The surface this minibinder covered was a small, mostly hydrophobic patch of beta sheet and its neighboring loops, with a glutamate sitting among the aromatic and aliphatic side chains. It belonged to an IrrE N-terminal-like domain-containing protein from Propionispira.

The target sequence: MEGMITLAESEHIKIDYYSFNDPLKGIYFVEQGLPPVIGLDYSLQNDLPLLRSVLAEELGHHFTSVGNCIPRQFYNYSARQHIDKAEYKALRWAANYLITDDALLNAFQNCIDTVSELAEHFMVTPEMINLRLKLFEKPIH

The starting binder, 86 residues long: MEIVDLEIEPLSPDGRRYLVRFEYRGKRYEVSIYFQEEFVAVLIKELDSDGNIKDYIFAILPTSYEDTNLDEVIEFALDVIDAKEQ

Predicted structure:
Amino acid sequence: MEGMITLAESEHIKIDYYSFNDPLKGIYFVEQGLPPVIGLDYSLQNDLPLLRSVLAEELGHHFTSVGNCIPRQFYNYSARQHIDKAEYKALRWAANYLITDDALLNAFQNCIDTVSELAEHFMVTPEMINLRLKLFEKPIH
Amino acid sequence: MEIVDLEIEPLSPDGRRYLVRFEYRGKRYEVSIYFQEEFVAVLIKELDSDGNIKDYIFAILPTSYEDTNLDEVIEFALDVIDAKEQ
Repeated sequence: MEGMITLAESEHIKIDYYSFNDPLKGIYFVEQGLPPVIGLDYSLQNDLPLLRSVLAEELGHHFTSVGNCIPRQFYNYSARQHIDKAEYKALRWAANYLITDDALLNAFQNCIDTVSELAEHFMVTPEMINLRLKLFEKPIH
Repeated sequence: MEIVDLEIEPLSPDGRRYLVRFEYRGKRYEVSIYFQEEFVAVLIKELDSDGNIKDYIFAILPTSYEDTNLDEVIEFALDVIDAKEQ
């Protein structure tokens, strides 16, 4: 958490909490001429794995949308039926940011190798682990 | 509602984006409104006498596009302004 907050500060991103309707948990919003905003649902304060996963995705939108700072609609993380190209790029960035290749290999060497165990170990959602594992198995595309 | 000189500028042909300008309680505001599927993003900008942004508030109205309208969003913006003014 502290590393992502420091990164957001260095990027001049405001992080604030809001009340969203379920299942929406986060947004990334920018209007030209003003600092970007990451909005997080208040419920995330009680779910650190989800908070870390959502914040990383919103940072992912910031870093993968360079040159096009237009507000985008966000749906809840778990309700997505389709992941468009832009959302996939943001999720890929978040997964690689949260879990490096070396950290993943070290976890395997310590016999931490189920989705549930990895999610607990890295303090992220099982869905984030699933994505990270797919990226590790297919590092090219 | 005590707003003066209300101007509404549609910014998209689909009716999802607006720029709204007005005077309220002696201050000038420019409000960017973005209707999304499950929320409305409302950026409330207070302007100085030169028209530069003096301060701003980003607010979320958690409602679907179908359950609200521009007049209700403007009223929400005034409520946000009032809450800050205390």

The binder laid its third, fourth and fifth strands across the patch. A script chose changes, and each mutant was built on and compared with the best design so far, the incumbent. Every structure and outcome here came from comparing computer predictions of the interface, and none was measured.

The first mutant, F39W, enlarged a binder loop residue that rested against the target's Leu24 and Ile27. Binding-wise, it was predicted to be severely impaired. The binder could no longer be placed reliably on the target, so there were no new contacts to read. Tryptophan's double ring may have been too big for a spot that fitted phenylalanine.

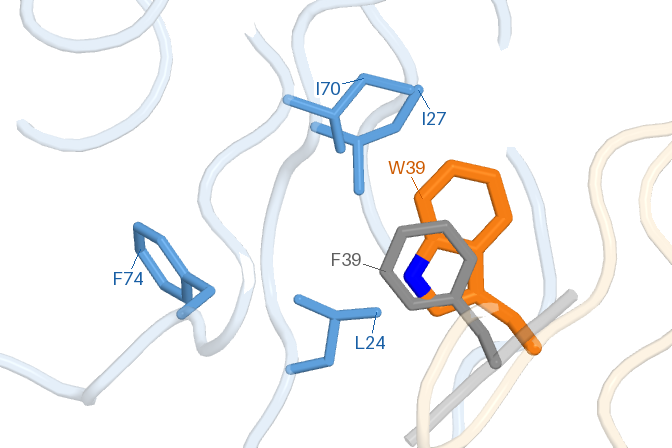
F39W near the target's Leu24 and Ile27, with the old side chain in gray, the new one in orange and target residues in blue. Dashes in these pictures mark polar contacts in a single prediction; the text counts only contacts that most of the models share.

Next came E37S with F58V. The binder's Glu37, in a loop, had no lasting contact, while Phe58, on the fifth strand, lay against the target's Tyr18, Ile27, Phe29 and Val37 and made a backbone hydrogen bond to Tyr18. The pair's modelled affinity seemed far lower than the incumbent's. No dependable pose emerged. Short, branched valine may have left the patch underfilled, though neither change was tested alone.

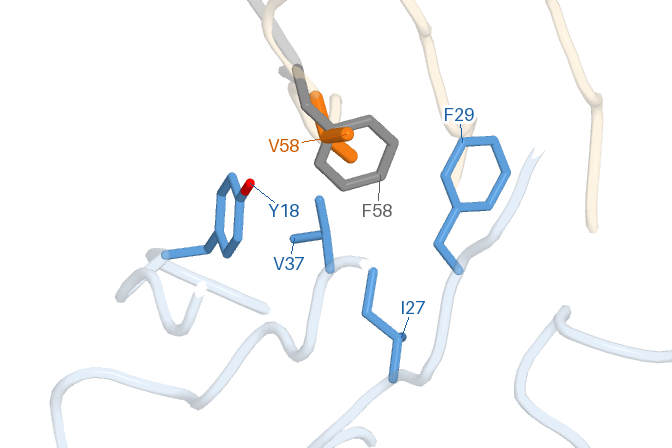
F58V among the target's Tyr18, Ile27, Phe29 and Val37.

Q36R put a positive charge on a binder loop residue that only grazed the target's Arg72 and Gln73. The predicted consequence for complex formation was a large loss. The binder's position became uncertain, plausibly because the new arginine and the target's Arg72 repelled each other.

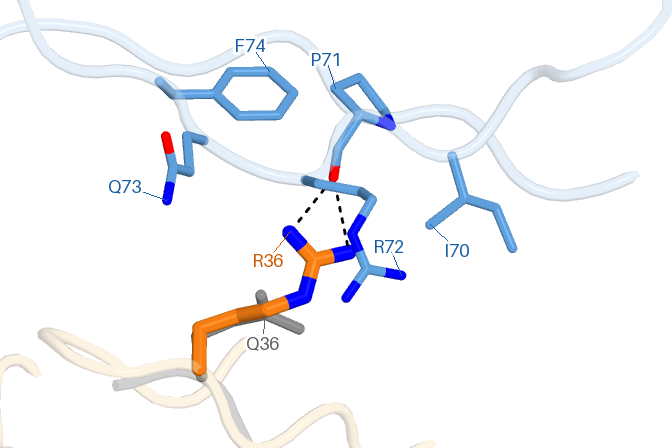
Q36R beside the target's Arg72, Gln73 and Phe74.

F39Y and F58N added a hydroxyl to the binder ring touching the target's Leu24 and Ile27, and swapped the ring covering its Tyr18, Ile27, Phe29 and Val37 for a small amide. In binding terms, this mutant was computed to be much worse. It had no trustworthy pose. Burying polar groups on a greasy surface is costly, and either change could have been responsible.

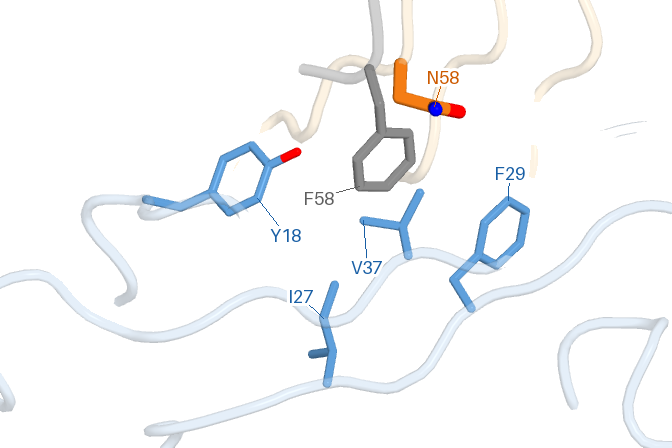
F58N with the target's Tyr18, Ile27, Phe29 and Val37.

P62W replaced the proline in the loop after the binder's fifth strand, which leaned on the target's Phe20 and made a backbone hydrogen bond to its Asn21. Predicted affinity came out far below the incumbent's. The complex had no clear arrangement. Proline restricts the backbone, and that stiffness may have held the loop in place for the hydrogen bond.

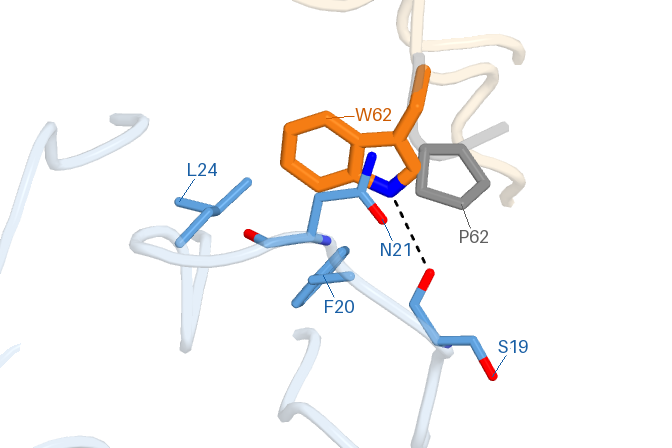
P62W next to the target's Ser19, Phe20 and Asn21.

Y34W altered the binder's third strand, where Tyr34 touched the target's Phe29 and Pro71 and hydrogen-bonded to its Glu31. The computed effect on complex formation was a heavy loss. No convincing placement was found. Tryptophan is bulkier and lacks the hydroxyl, so it probably could not both fit against the phenylalanine and reach the glutamate.

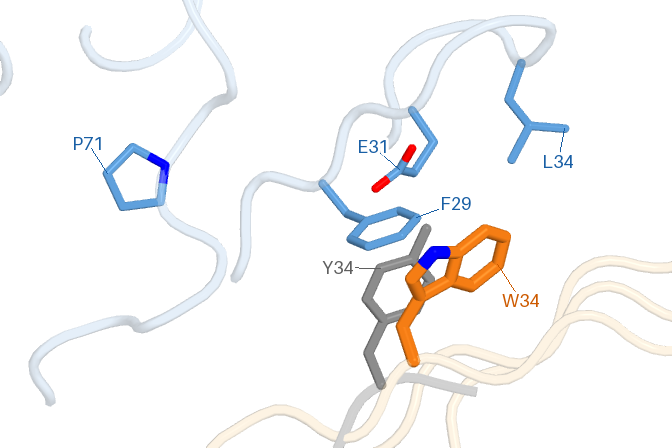
Y34W with the target's Phe29, Glu31 and Pro71.

E37H changed the binder loop glutamate that had no regular partner on the target. Predicted binding was essentially unchanged, and the starting design remained the incumbent. The histidine brushed the target's Gln73, apparently too lightly to matter.

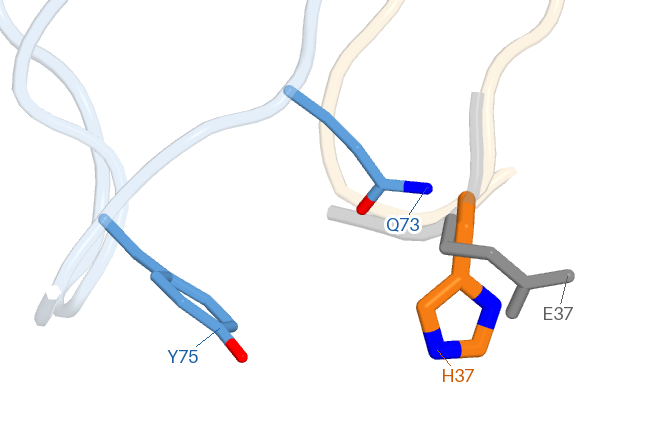
E37H near the target's Gln73 and Tyr75.

E38A and I53L came together, in separate binder loops. Glu38 skimmed the target's Asp22, Pro23 and Leu24, and Ile53 sat against the target's Leu34. Compared with the incumbent, the mutant appeared to have lower affinity in the prediction. Its pose was unreliable, and the old contacts did not reveal which change was to blame.

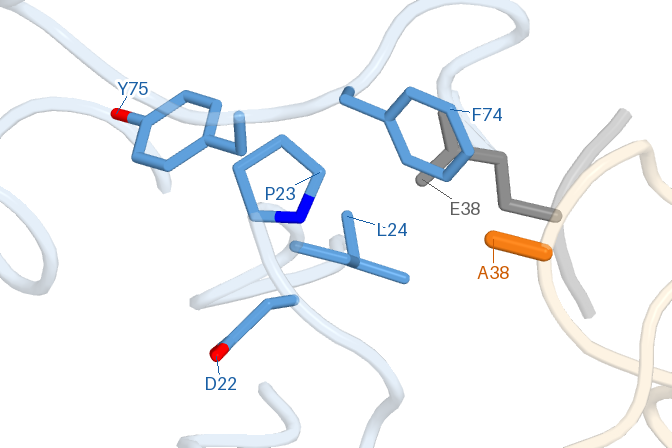
E38A alongside the target's Asp22, Pro23 and Leu24.

Q36E gave a negative charge to the binder loop glutamine that lightly touched the target's Arg72 and Gln73. For complex formation, the predicted result was a gain, and this mutant became the incumbent. Glu36 now rested against the target's Phe74. Given how poorly arginine had fared here, an acidic residue may have suited the neighborhood of the target's Arg72, although no salt bridge appeared.

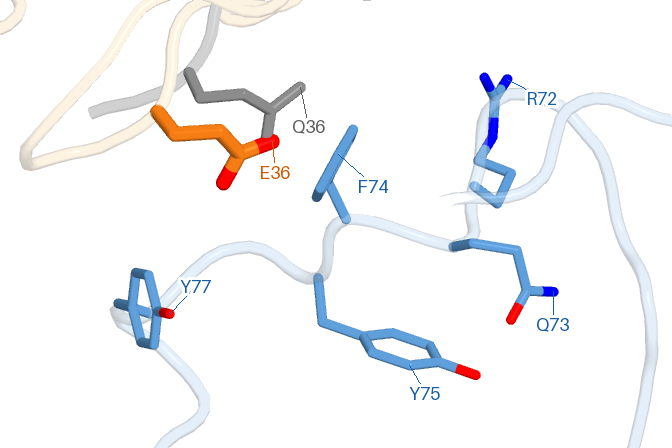
Q36E beside the target's Arg72, Gln73 and Phe74.

On that background, P62L replaced the binder proline, which now touched the target's Ser19 as well as Phe20 and kept its backbone bond to Asn21. Binding was predicted to be badly impaired. The binder found no reliable seat. With both leucine and tryptophan failing, a hydrophobic side chain seemed no substitute for proline's compact, rigid ring.

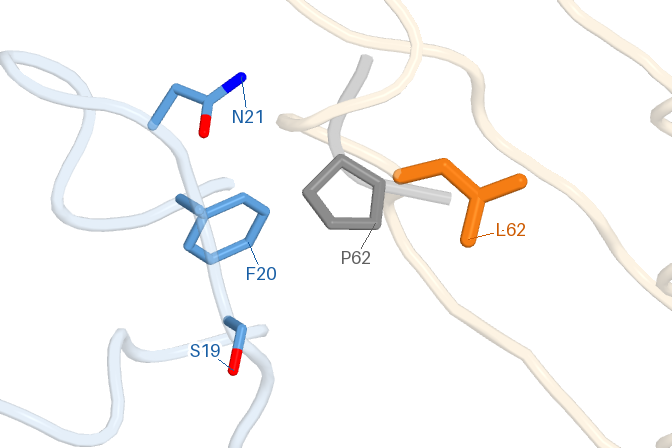
P62L near the target's Ser19, Phe20 and Asn21, with the two designs overlaid.

Y56W and F58L both lay on the binder's fifth strand. Tyr56 touched only the target's Leu34 at this stage, while Phe58 still covered the target's Tyr18, Ile27, Phe29 and Val37. The pair's predicted affinity was higher than the incumbent's, and both changes were carried forward.

Trp56 spread across the target's Lys14, Leu34, Pro35 and Val37. Leu58 gave up Ile27 but kept the other contacts, including the backbone hydrogen bond. The broader ring plausibly buried more surface, while leucine, longer than valine and greasier than asparagine, could still cover the patch. Because the changes arrived together, neither could take the credit alone.

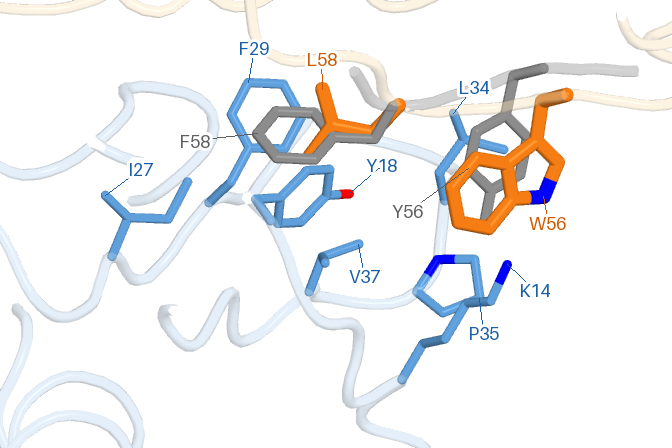
Y56W and F58L with the target's Lys14, Tyr18, Phe29, Leu34, Pro35 and Val37.

L43E introduced an acid on the binder's fourth strand, where leucine nestled against the target's Phe29, Glu31 and Leu34. The consequence for the complex was a large predicted loss. No credible pose remained. The carboxylate would likely have been partly buried among hydrophobic groups, right beside the negative charge of Glu31.

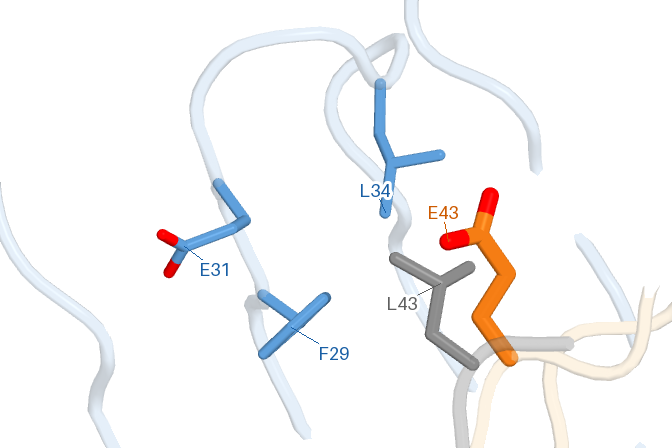
L43E facing the target's Phe29, Glu31 and Leu34.

L43M exchanged the same binder leucine, amid the same target residues, for methionine. Binding-wise, the mutant was predicted to be improved, and it took over as incumbent. Met43 touched the target's Phe29, Glu31 and Leu34 just as leucine had, so the contacts alone did not explain the gain. Perhaps a flexible side chain that stayed nonpolar fitted the space more snugly.

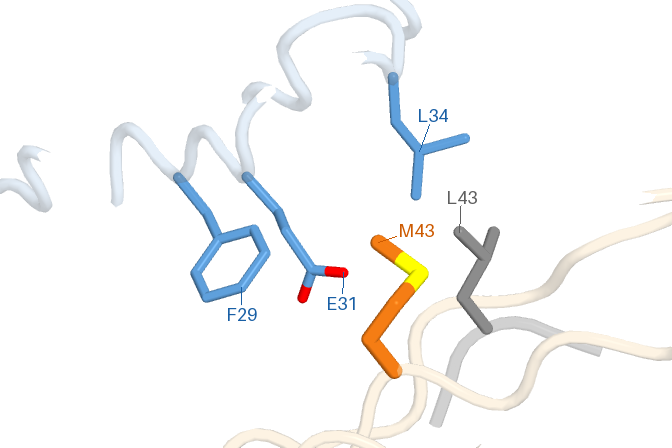
L43M facing the target's Phe29, Glu31 and Leu34.

E37D shortened the binder's loop glutamate, still without a stable contact, by one carbon. Its computed affinity looked about the same as the incumbent's, and it was not kept. Aspartate preserved the charge and did not engage the target either.

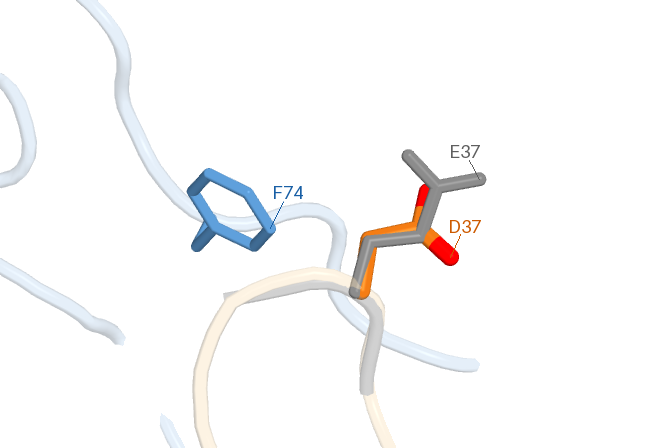
E37D near the target's Phe74, with the two designs superimposed.

E37D was then paired with P10Q, on the binder's first strand, where the proline likewise had no persistent contact. The pair made no real difference to predicted complex formation, and the incumbent stayed. Neither new residue took hold of the target, which suggested that this proline, unlike the binder's Pro62, had little part in the interface.

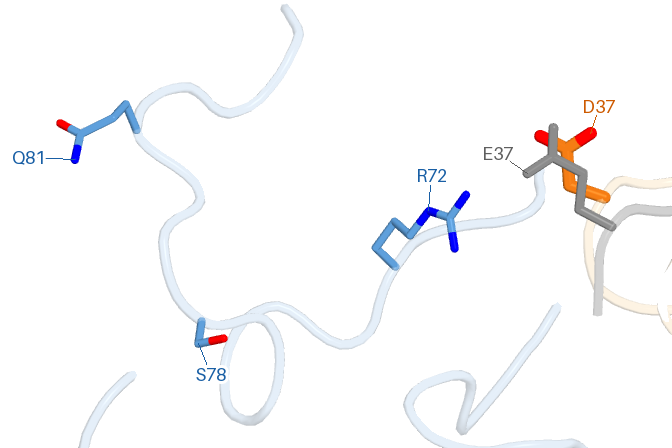
E37D with the target's Arg72, Ser78 and Gln81.

E75D trimmed a glutamate on the binder's helix, away from the target. As for binding, the prediction hardly moved, and the change was dropped. The aspartate was also out of reach, presumably leaving the interface undisturbed.

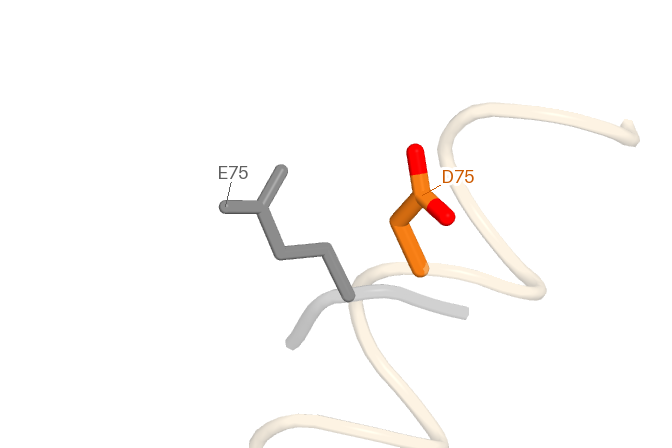
E75D on the binder, with no target residue near enough to draw.

V4S and K54V changed a loop valine near the binder's N terminus and a lysine on its fifth strand, neither in sustained contact with the target. Modelled affinity seemed level with the incumbent's, so neither was retained. The new residues also found no partners. Although position 54 lay between interface residues, its side chain probably pointed elsewhere.

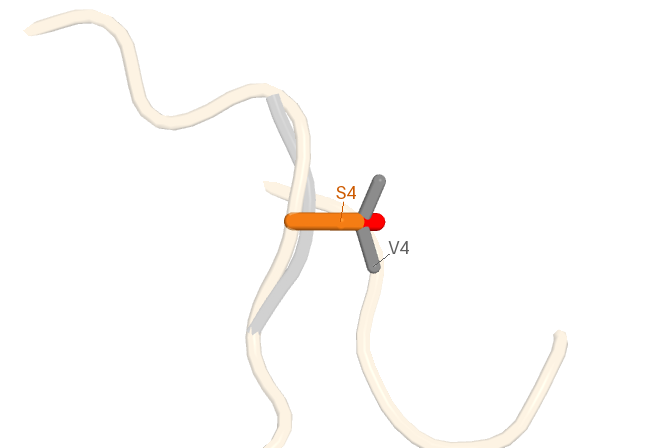
V4S with the two designs overlaid and no target residue close enough to show.

S32F put a large ring on the binder's third strand, in place of a serine that hydrogen-bonded to the target's Glu31. The predicted consequence for complex formation was a steep loss. Phe32 pressed against Glu31 but could not make that bond. Elsewhere, the binder's Ala41, Met43 and Lys45 lost their packing against the target's Phe29, Glu31 and Leu34, respectively, as though the ring had wedged the surfaces apart.

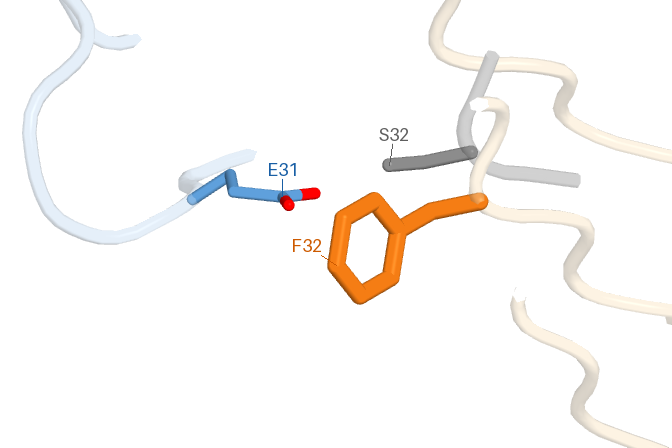
S32F opposite the target's Glu31.

The best design overall was therefore the one carrying Q36E, L43M, Y56W and F58L. It was predicted to bind far better than the starting design, and its interface was modelled with confidence.

Its sequence: MEIVDLEIEPLSPDGRRYLVRFEYRGKRYEVSIYFEEEFVAVMIKELDSDGNIKDWILAILPTSYEDTNLDEVIEFALDVIDAKEQ

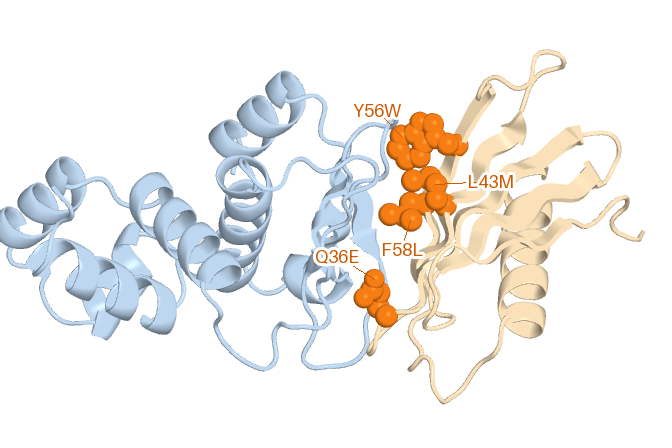
The whole final complex, with the target in pale blue, the binder in pale orange and the side chains that differ from the start as orange spheres.

For this target, the predictions favored a close-fitting hydrophobic face over its Tyr18, Phe29, Leu34 and Val37. On the binder, that meant flexible, nonpolar methionine at 43 and a broad tryptophan at 56 paired with leucine at 58, with further packing from Ala41, Ile53 and Ile60. In the binder's loops, they favored keeping Phe39 against the target's Leu24 and Ile27, and keeping the rigid Pro62. Backbone hydrogen bonds ran from binder positions 58 and 62 to the target's Tyr18 and Asn21.

They also favored polar partners for the target's Glu31, which had hydrogen bonds from the binder's small Ser32 and aromatic Tyr34 and a salt bridge from its Lys45. Glutamate was preferred at binder position 36, although in the final model it was the binder's Arg17 that lay against the target's Phe74.

The things to avoid on the binder, by these predictions, were bulkier side chains at 32, 34, 39 and 62, a positive charge at 36 and a negative one at 43. Small or polar residues at 58 looked risky too, though they were only tried alongside other changes. Changes confined to positions without a firm contact at 4, 10, 37, 54 and 75 made little predicted difference.